The target is an acylphosphatase from the unclassified Parcubacteria group: MAYEIRITVYGRVQGVFYRSWIKERADALGLTGYVRNDPDGSVTILAQGPEDAIEKFLRAAERGSRFSRVERIVHETIPIEKSTYADFRTL

The starting binder is a 120-residue nanobody: QVQLQESGGGLVQAGGSLRLSCAASGSISGFIAAGWYRQAPGKQRELVAAILRSGTTGYANSVKGRFTISRDNAANTVYLQMNSLKPEDTAVYYCNVEKISRRRVFIDYWGQGTQVTVSS

The two are predicted to dock like this:
Amino acid sequence: MAYEIRITVYGRVQGVFYRSWIKERADALGLTGYVRNDPDGSVTILAQGPEDAIEKFLRAAERGSRFSRVERIVHETIPIEKSTYADFRTL
Amino acid sequence: QVQLQESGGGLVQAGGSLRLSCAASGSISGFIAAGWYRQAPGKQRELVAAILRSGTTGYANSVKGRFTISRDNAANTVYLQMNSLKPEDTAVYYCNVEKISRRRVFIDYWGQGTQVTVSS
């Protein structure tokens, strides 16, 4: 069973290496999807993969890079039949 | 298990250059990230420069344009070239590598540190 998580990250998270940090972790966990900066200064992440990988990924996103400061995170997880992304991209 | 050994620190006059090296006991080609941190007396340790497995680099604003991180996977070594050094760069510099374990836990390894002192 695969899952999809959508995460919105608030704080000092743009211009601080955060998207690259997230992509490296998603790749290390075998997740597909994307990370992007939003116009309001937040970061949106969509990730797909096994439940245990998604849980570990969420913990990493909450911690953030040492250049960033994660102040608040909002997330939702849903079951999916299969991955709809071939890789994990920064947008 | 990874052991890290920093070298290349020392005393240098302002405007000078130093190159720090961090030799790893294991392969660094599979690590997620490597970086250099520094800690001045009475201050929190701060990330100075990082290089990801992809080769993407990032720098603290205070060192951009002066410091360059690089790696040599064949030599299992991470470098920090520090140019145009200033007295505020004085600190103990620590090498760090991050790996993911078999149990999908992110693990950091740290060196013992090397002192950099920049005199005015």

The site is mostly helical. On the target, S20, E24, R25, A28 and L29 form one helical stretch and D52 and K56 lie on another, while loops supply F17, R66 and F67. Numbering runs sequentially along each chain and follows no antibody scheme. Every structure and binding effect here is computed, and none is measured.

The nanobody's CDR2 gathers A50, L52 and T56 around target F17, and its R53 pairs with target E24. In CDR3, I100 and F106 cover the patch around target L29, while E98 and R104 form salt bridges with target R25 and D52 respectively. Framework residues Y37 and L47 rest against the target's R66 loop. This design is the first template, meaning the best design so far, from which each mutant is made and against which it is judged.

The modeled complex suggests that S54R+T56W+G58I greatly loosens binding. In the template's CDR2, T56 rests on target F17, S54 grazes target E24, and G58 lies just within reach of target F17 and F67. The mutant cannot be placed reliably. Three larger side chains may crowd this close-fitting surface, though none can be singled out.

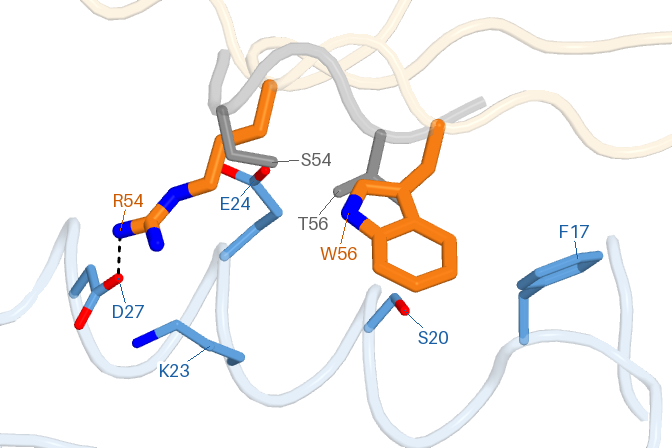
S54R+T56W near target F17, S20, K23, E24 and D27, with old side chains in gray, new ones in orange and target residues in blue. Dashes in these pictures mark polar contacts in a single prediction; a bond that most other predictions lack is treated as absent in the text.

The T57M+R103A mutant may well bind as tightly as the template, by prediction. CDR2 position 57 only brushes target F17 as either threonine or methionine. In CDR3, R103 has a marginal contact with target K56, and A103 makes a backbone hydrogen bond to it, which needs no long side chain. Neither change is kept.

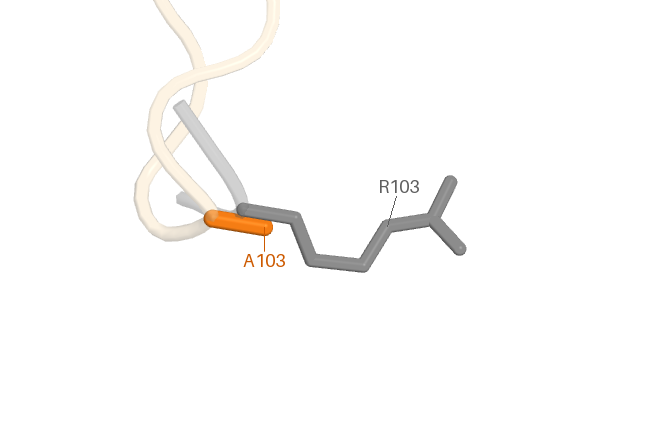
R103A, with no target residue near enough to be drawn.

Y59W+R104I is expected to leave the nanobody far less able to bind. The template's R104 lies against target L29 and K56 and pairs with D52, whereas Y59 in CDR2 hardly reaches target F67. With no dependable pose for the mutant, the cause could be the branched isoleucine, the bulky tryptophan or both.

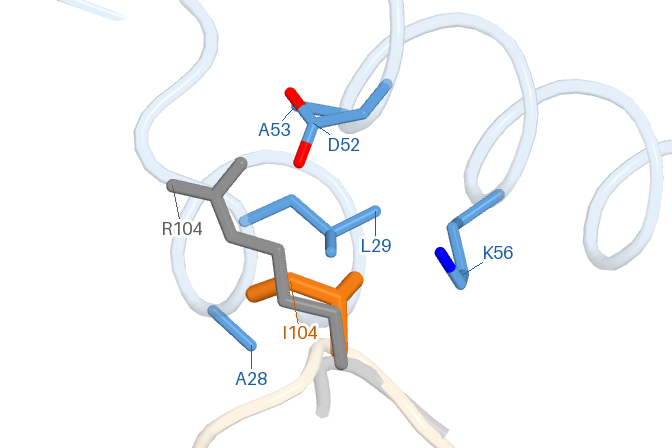
R104I laid onto the template's pose, with target A28, L29, D52, A53 and K56.

Modeling suggests that E98Q+F106E weakens binding severely. Both CDR3 residues engage target R25 in the template, E98 by charge and F106 by packing that extends to target L29. The mutant has no convincing bound position. Neutralizing the acid while putting a carboxylate on a nonpolar patch plausibly undoes both kinds of contact.

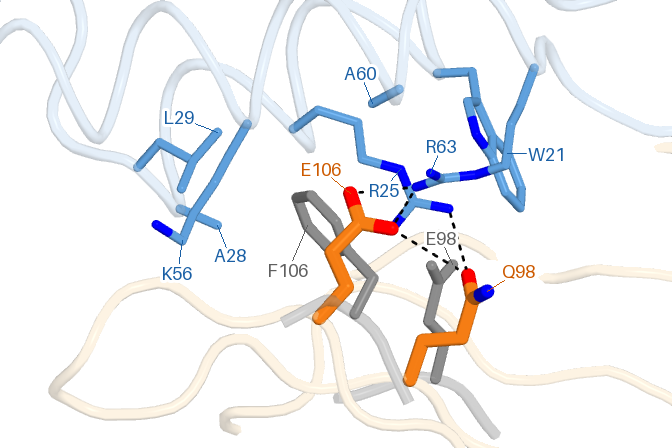
E98Q+F106E with target W21, R25, A28, L29, K56, A60 and R63.

S54T+I100P may well bind far less tightly than the template, according to the calculation. Before the change, I100 covers target A28 and L29, and S54 only skims target E24. Afterward the pose is uncertain. Proline offers less nonpolar reach and constrains the backbone, so it may distort CDR3, although the threonine is not tested separately.

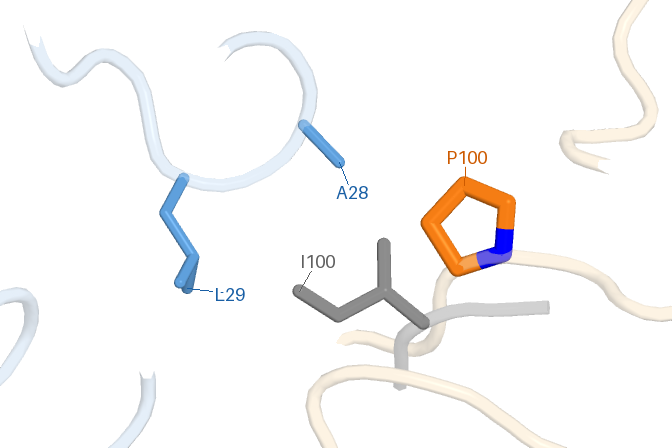
I100P beside target A28 and L29.

R53Q+S54G+Y59M is predicted to leave the binder less able to hold the target. The R53 salt bridge to target E24 fades to a slight contact with Q53. Binder positions 54 and 59 remain at the fringes of target E24 and F67 respectively. The lost charge may contribute, as may a CDR2 made more flexible by glycine.

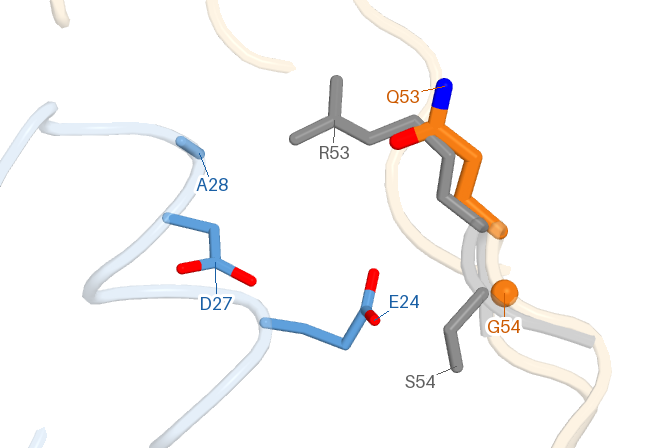
R53Q+S54G near target E24, D27 and A28.

The model indicates that L52A+T57V+Y59F loosens binding sharply. The template's L52 spans target F17, S20 and E24, while T57 and Y59 are peripheral. No trustworthy pose emerges for the mutant. Alanine is probably too short to fill the leucine's place, though the accompanying changes may share the blame.

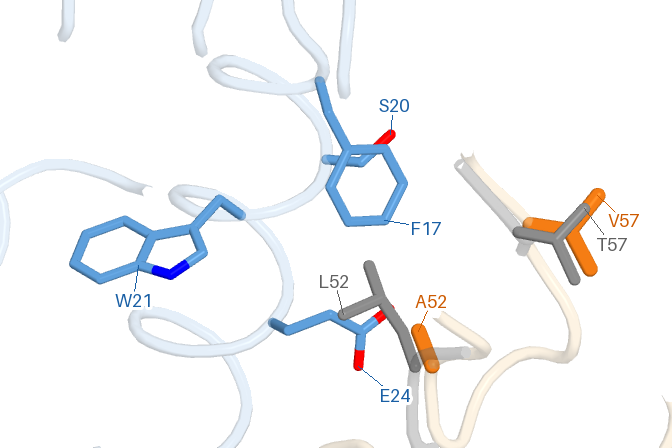
L52A+T57V with target F17, S20, W21 and E24.

As computed, L52I+T57V may well bind less tightly than the template. I52 meets the same target residues as leucine, F17, S20 and E24, and V57 grazes target F17 as threonine does. Farther away, binder R104 loses its salt bridge with target D52. The local contacts do not explain the decline.

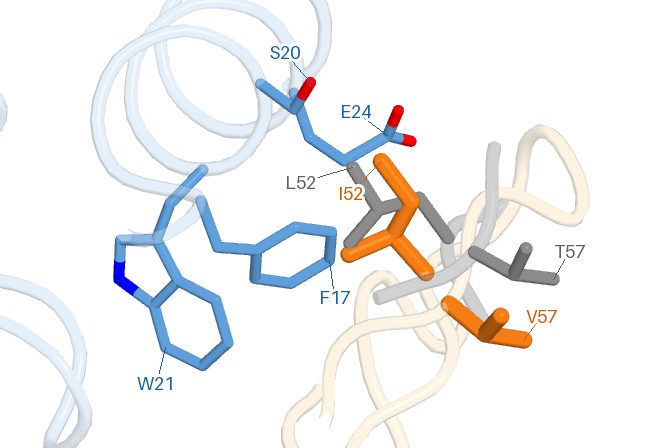
L52I+T57V with target F17, S20, W21 and E24.

T57I+E98D+F106L is expected to leave the nanobody much less able to bind. In the template, T57 is marginal, E98 pairs with target R25, and F106 lies on target R25 and L29. The mutant keeps an acid and a hydrophobe at those CDR3 positions, yet has no reliable pose. Reach and shape may therefore matter as well as chemical class.

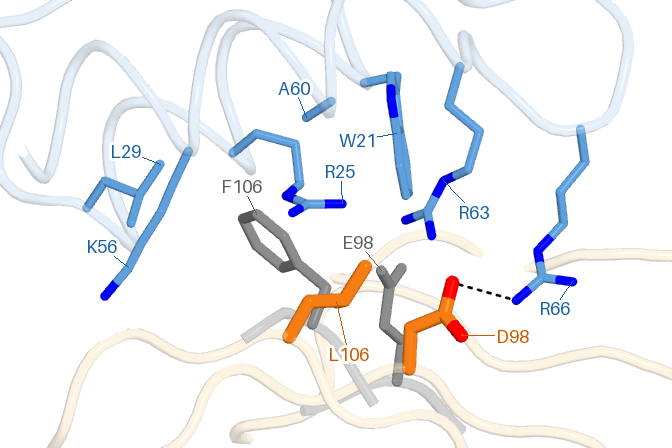
E98D+F106L with target W21, R25, L29, K56, A60, R63 and R66.

The modeled complex suggests that R53K+V105D tightens binding. V105 in CDR3 has no steady partner, but D105 forms a salt bridge with target K56. Meanwhile K53 stays positive but gives up the arginine's bridge to target E24, keeping only a light contact. The new charge pair is the likelier source of the gain, though it is not isolated. Both changes enter the template.

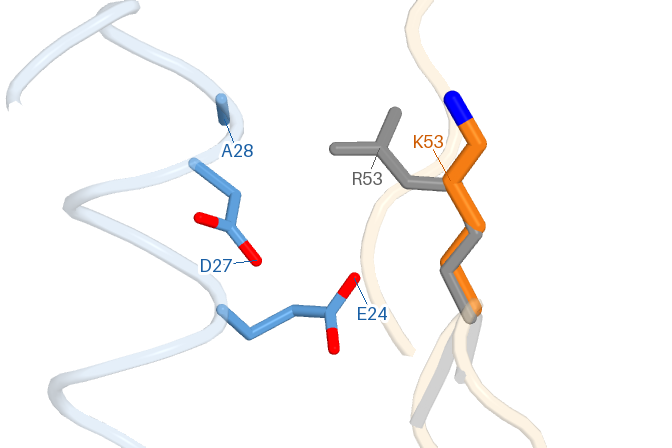
R53K near target E24, D27 and A28.

T56V+T57P may well match the new template in predicted binding. Here T56 only brushes target F17 and S20, and the nonpolar V56 settles more fully on F17. Binder position 57 stays at the edge of that ring, and R104 adds packing against target A53. These small additions bring no clear benefit, so the template stands.

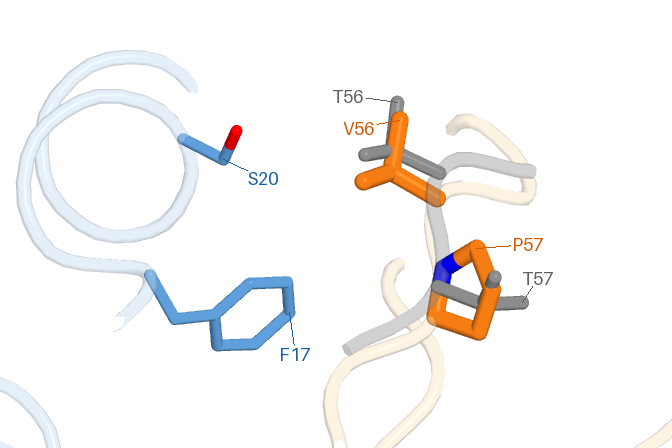
T56V+T57P beside target F17 and S20.

I32V+A33M+R103S is predicted to leave the binder better able to bind. In CDR1, I32 leans on target R25 and V32 on target E24 instead. M33 lightly reaches target F17, W21 and R25, where alanine has no steady contact, and position 103 still skims target K56. Elsewhere, binder S54 gains a backbone hydrogen bond to target E24, and R104 gains packing on target D52 and A53. The whole interface may be seating more closely. All three changes are carried forward.

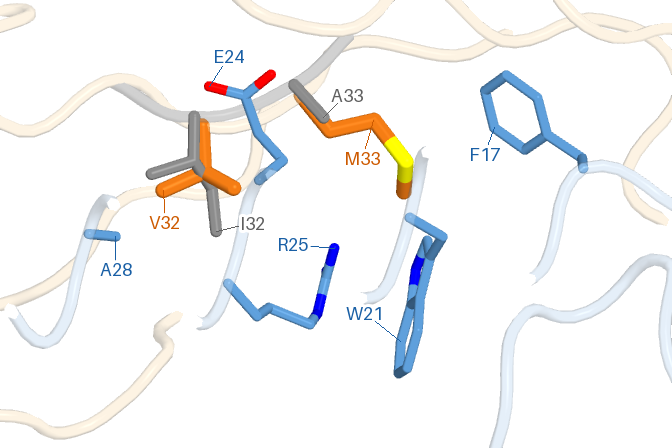
I32V+A33M with target F17, W21, E24, R25 and A28.

Modeling suggests that V32I+R104G loosens binding relative to this template. The restored I32 shifts from target E24 back to R25. G104 loses the arginine's packing on target L29, D52 and A53 and its salt bridge, merely grazing L29 and K56. Binder S103 gains a backbone hydrogen bond to target K56, but F106 slips off target A28. Lost CDR3 packing is a plausible cause, alongside the reversal in CDR1.

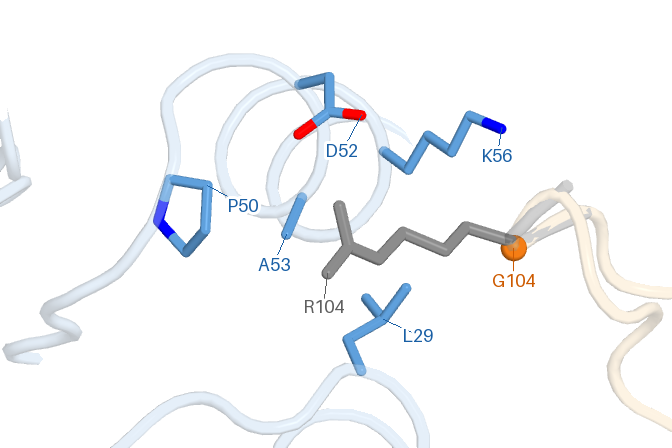
R104G with target L29, P50, D52, A53 and K56.

By calculation, R104L+D108E may well bind as tightly as the template. L104 keeps packing on target L29 and A53 without the bridge to D52. E108 in CDR3 reaches a salt bridge with target R66 that the shorter aspartate does not make. Binder Y37 also gains a hydrogen bond to R66, while V32 loses its packing on target E24. Gains and losses may cancel, and neither change is adopted.

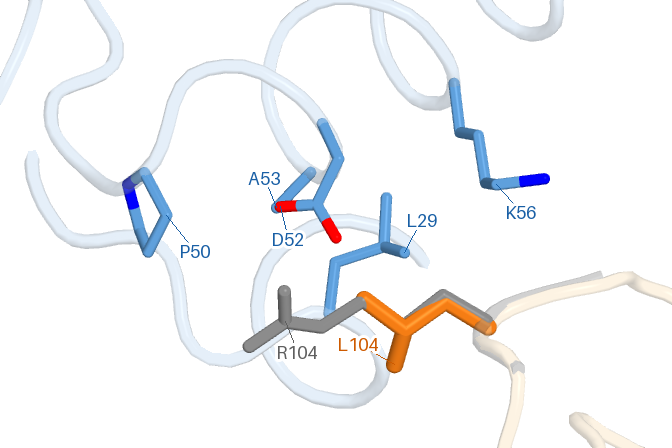
R104L with target L29, P50, D52, A53 and K56.

L52I+T57D+F106Y is expected to leave the nanobody far less able to bind. The template has L52 on target F17, S20 and E24, T57 beside F17, and F106 across target R25, A28 and L29. The mutant's placement is unresolved. Altered branching, a charge near an aromatic ring and a hydroxyl on a largely nonpolar patch could each contribute.

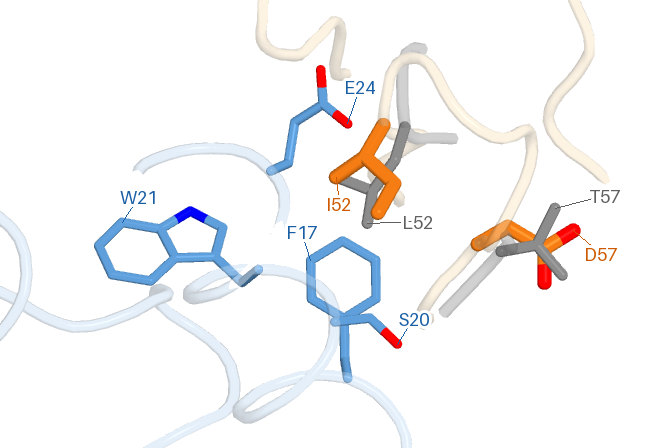
L52I+T57D with target F17, S20, W21 and E24.

The modeled complex suggests that A50V+S54D+G58L greatly weakens binding. S54 hydrogen bonds to target E24, and D54 instead sets a negative charge beside that acid. V50 loses the alanine's contact with target F17. L58 turns glycine's slight contacts with target F17 and F67 into packing, and binder Y37 gains a hydrogen bond to target R66. Repulsion and a disturbed CDR2 fit probably outweigh these additions.

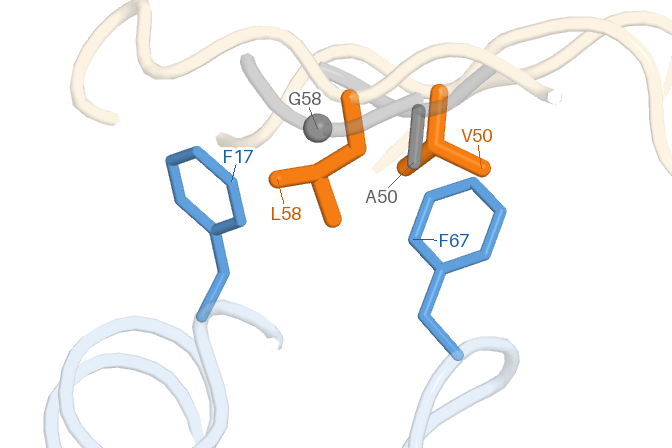
A50V+G58L beside target F17 and F67.

L52Y+E98T may well bind far less tightly, as modeled. In this template, E98 bridges to both R25 and R63 of the target, which a short, neutral threonine cannot do. Tyrosine may also be too large for the leucine's place among target F17, S20 and E24. Both explanations are inferences, since the mutant lacks a dependable pose.

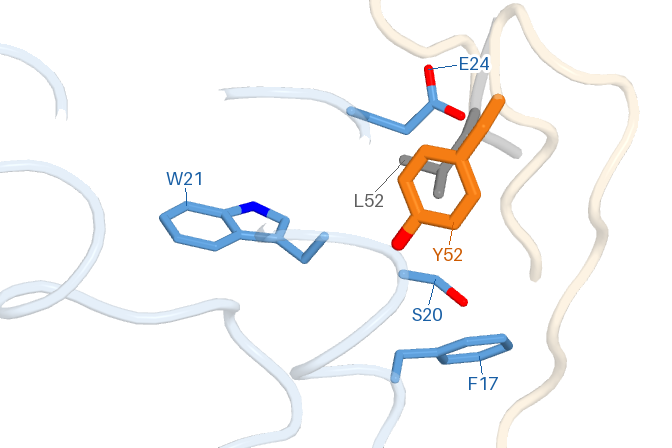
L52Y with target F17, S20, W21 and E24.

T56I+I100L+R104L is predicted to leave the binder about as able to bind as before. Position 56 moves from target F17 to S20, and L100 covers target A28 and L29 as isoleucine does. L104 retains packing on target L29, D52 and A53 without the salt bridge, while binder F106 trades target A28 for A60. Preserving nonpolar cover seems sufficient here. The template is unchanged.

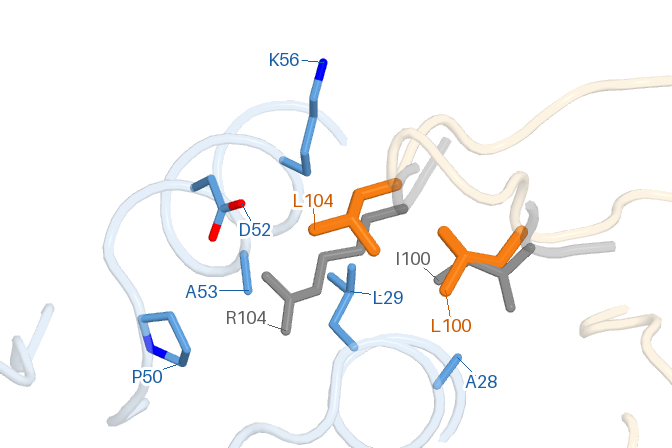
I100L+R104L with target A28, L29, P50, D52, A53 and K56.

The model suggests that F31A+T56I+R104L makes no clear difference to binding. CDR1 position 31 has no steady target contact with either side chain. I56 again exchanges target F17 for S20, L104 lies against target L29, A53 and K56, and binder A50 picks up target F67. The arginine's bridge to target D52 again appears dispensable. These changes are not kept.

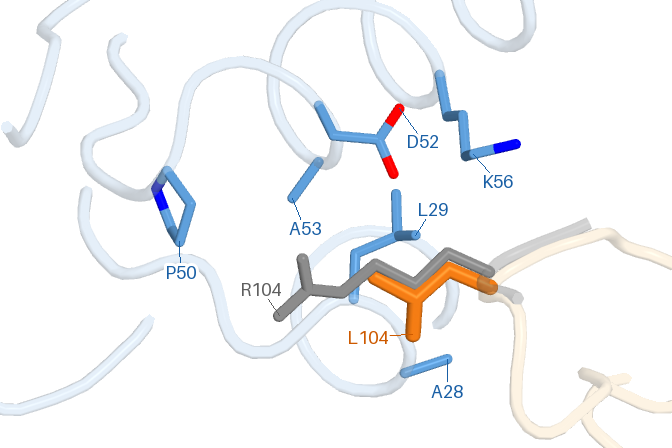
R104L with target A28, L29, P50, D52, A53 and K56.

The best design overall carries I32V+A33M+R53K+R103S+V105D, has a confidently modeled interface, and is predicted to bind far better than the start: QVQLQESGGGLVQAGGSLRLSCAASGSISGFVMAGWYRQAPGKQRELVAAILKSGTTGYANSVKGRFTISRDNAANTVYLQMNSLKPEDTAVYYCNVEKISRSRDFIDYWGQGTQVTVSS

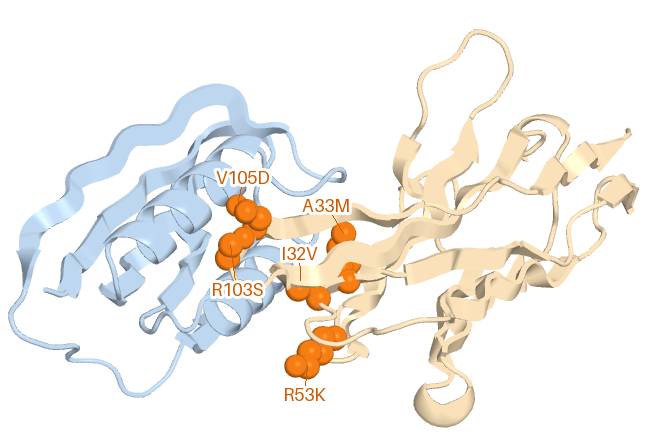
The whole final complex, with the target in pale blue, the binder in pale orange and side chains that differ from the start as orange spheres.

The predictions favor a binder that covers two nonpolar areas and pairs with the charges around them. Near target F17, they favor leucine at binder position 52, since every mutant with alanine, isoleucine or tyrosine there fares worse. They also favor small residues at 50 and 58, and a serine at 54 that can hydrogen bond to target E24. Over target A28 and L29, they favor phenylalanine at binder position 106, isoleucine or leucine at 100, and a side chain at 104 that packs well, whether arginine or leucine. Framework L47 supports the interface at target R66 and F67.

The favored charge pairs join binder E98 to target R25 and R63, and binder D105 to target K56. D105 arrives together with K53, and V32 and M33 with S103, so the support is for those combinations. Binder positions 31, 56, 57 and 103 accept some variation.

The predictions argue against crowding CDR2 with bulky residues, placing an acid beside target E24, shortening or neutralizing binder E98, and replacing binder F106. Proline at 100 and glycine or isoleucine at 104 also appear only in poorer designs. Every mutant combines changes, so each preference at a single position remains an inference.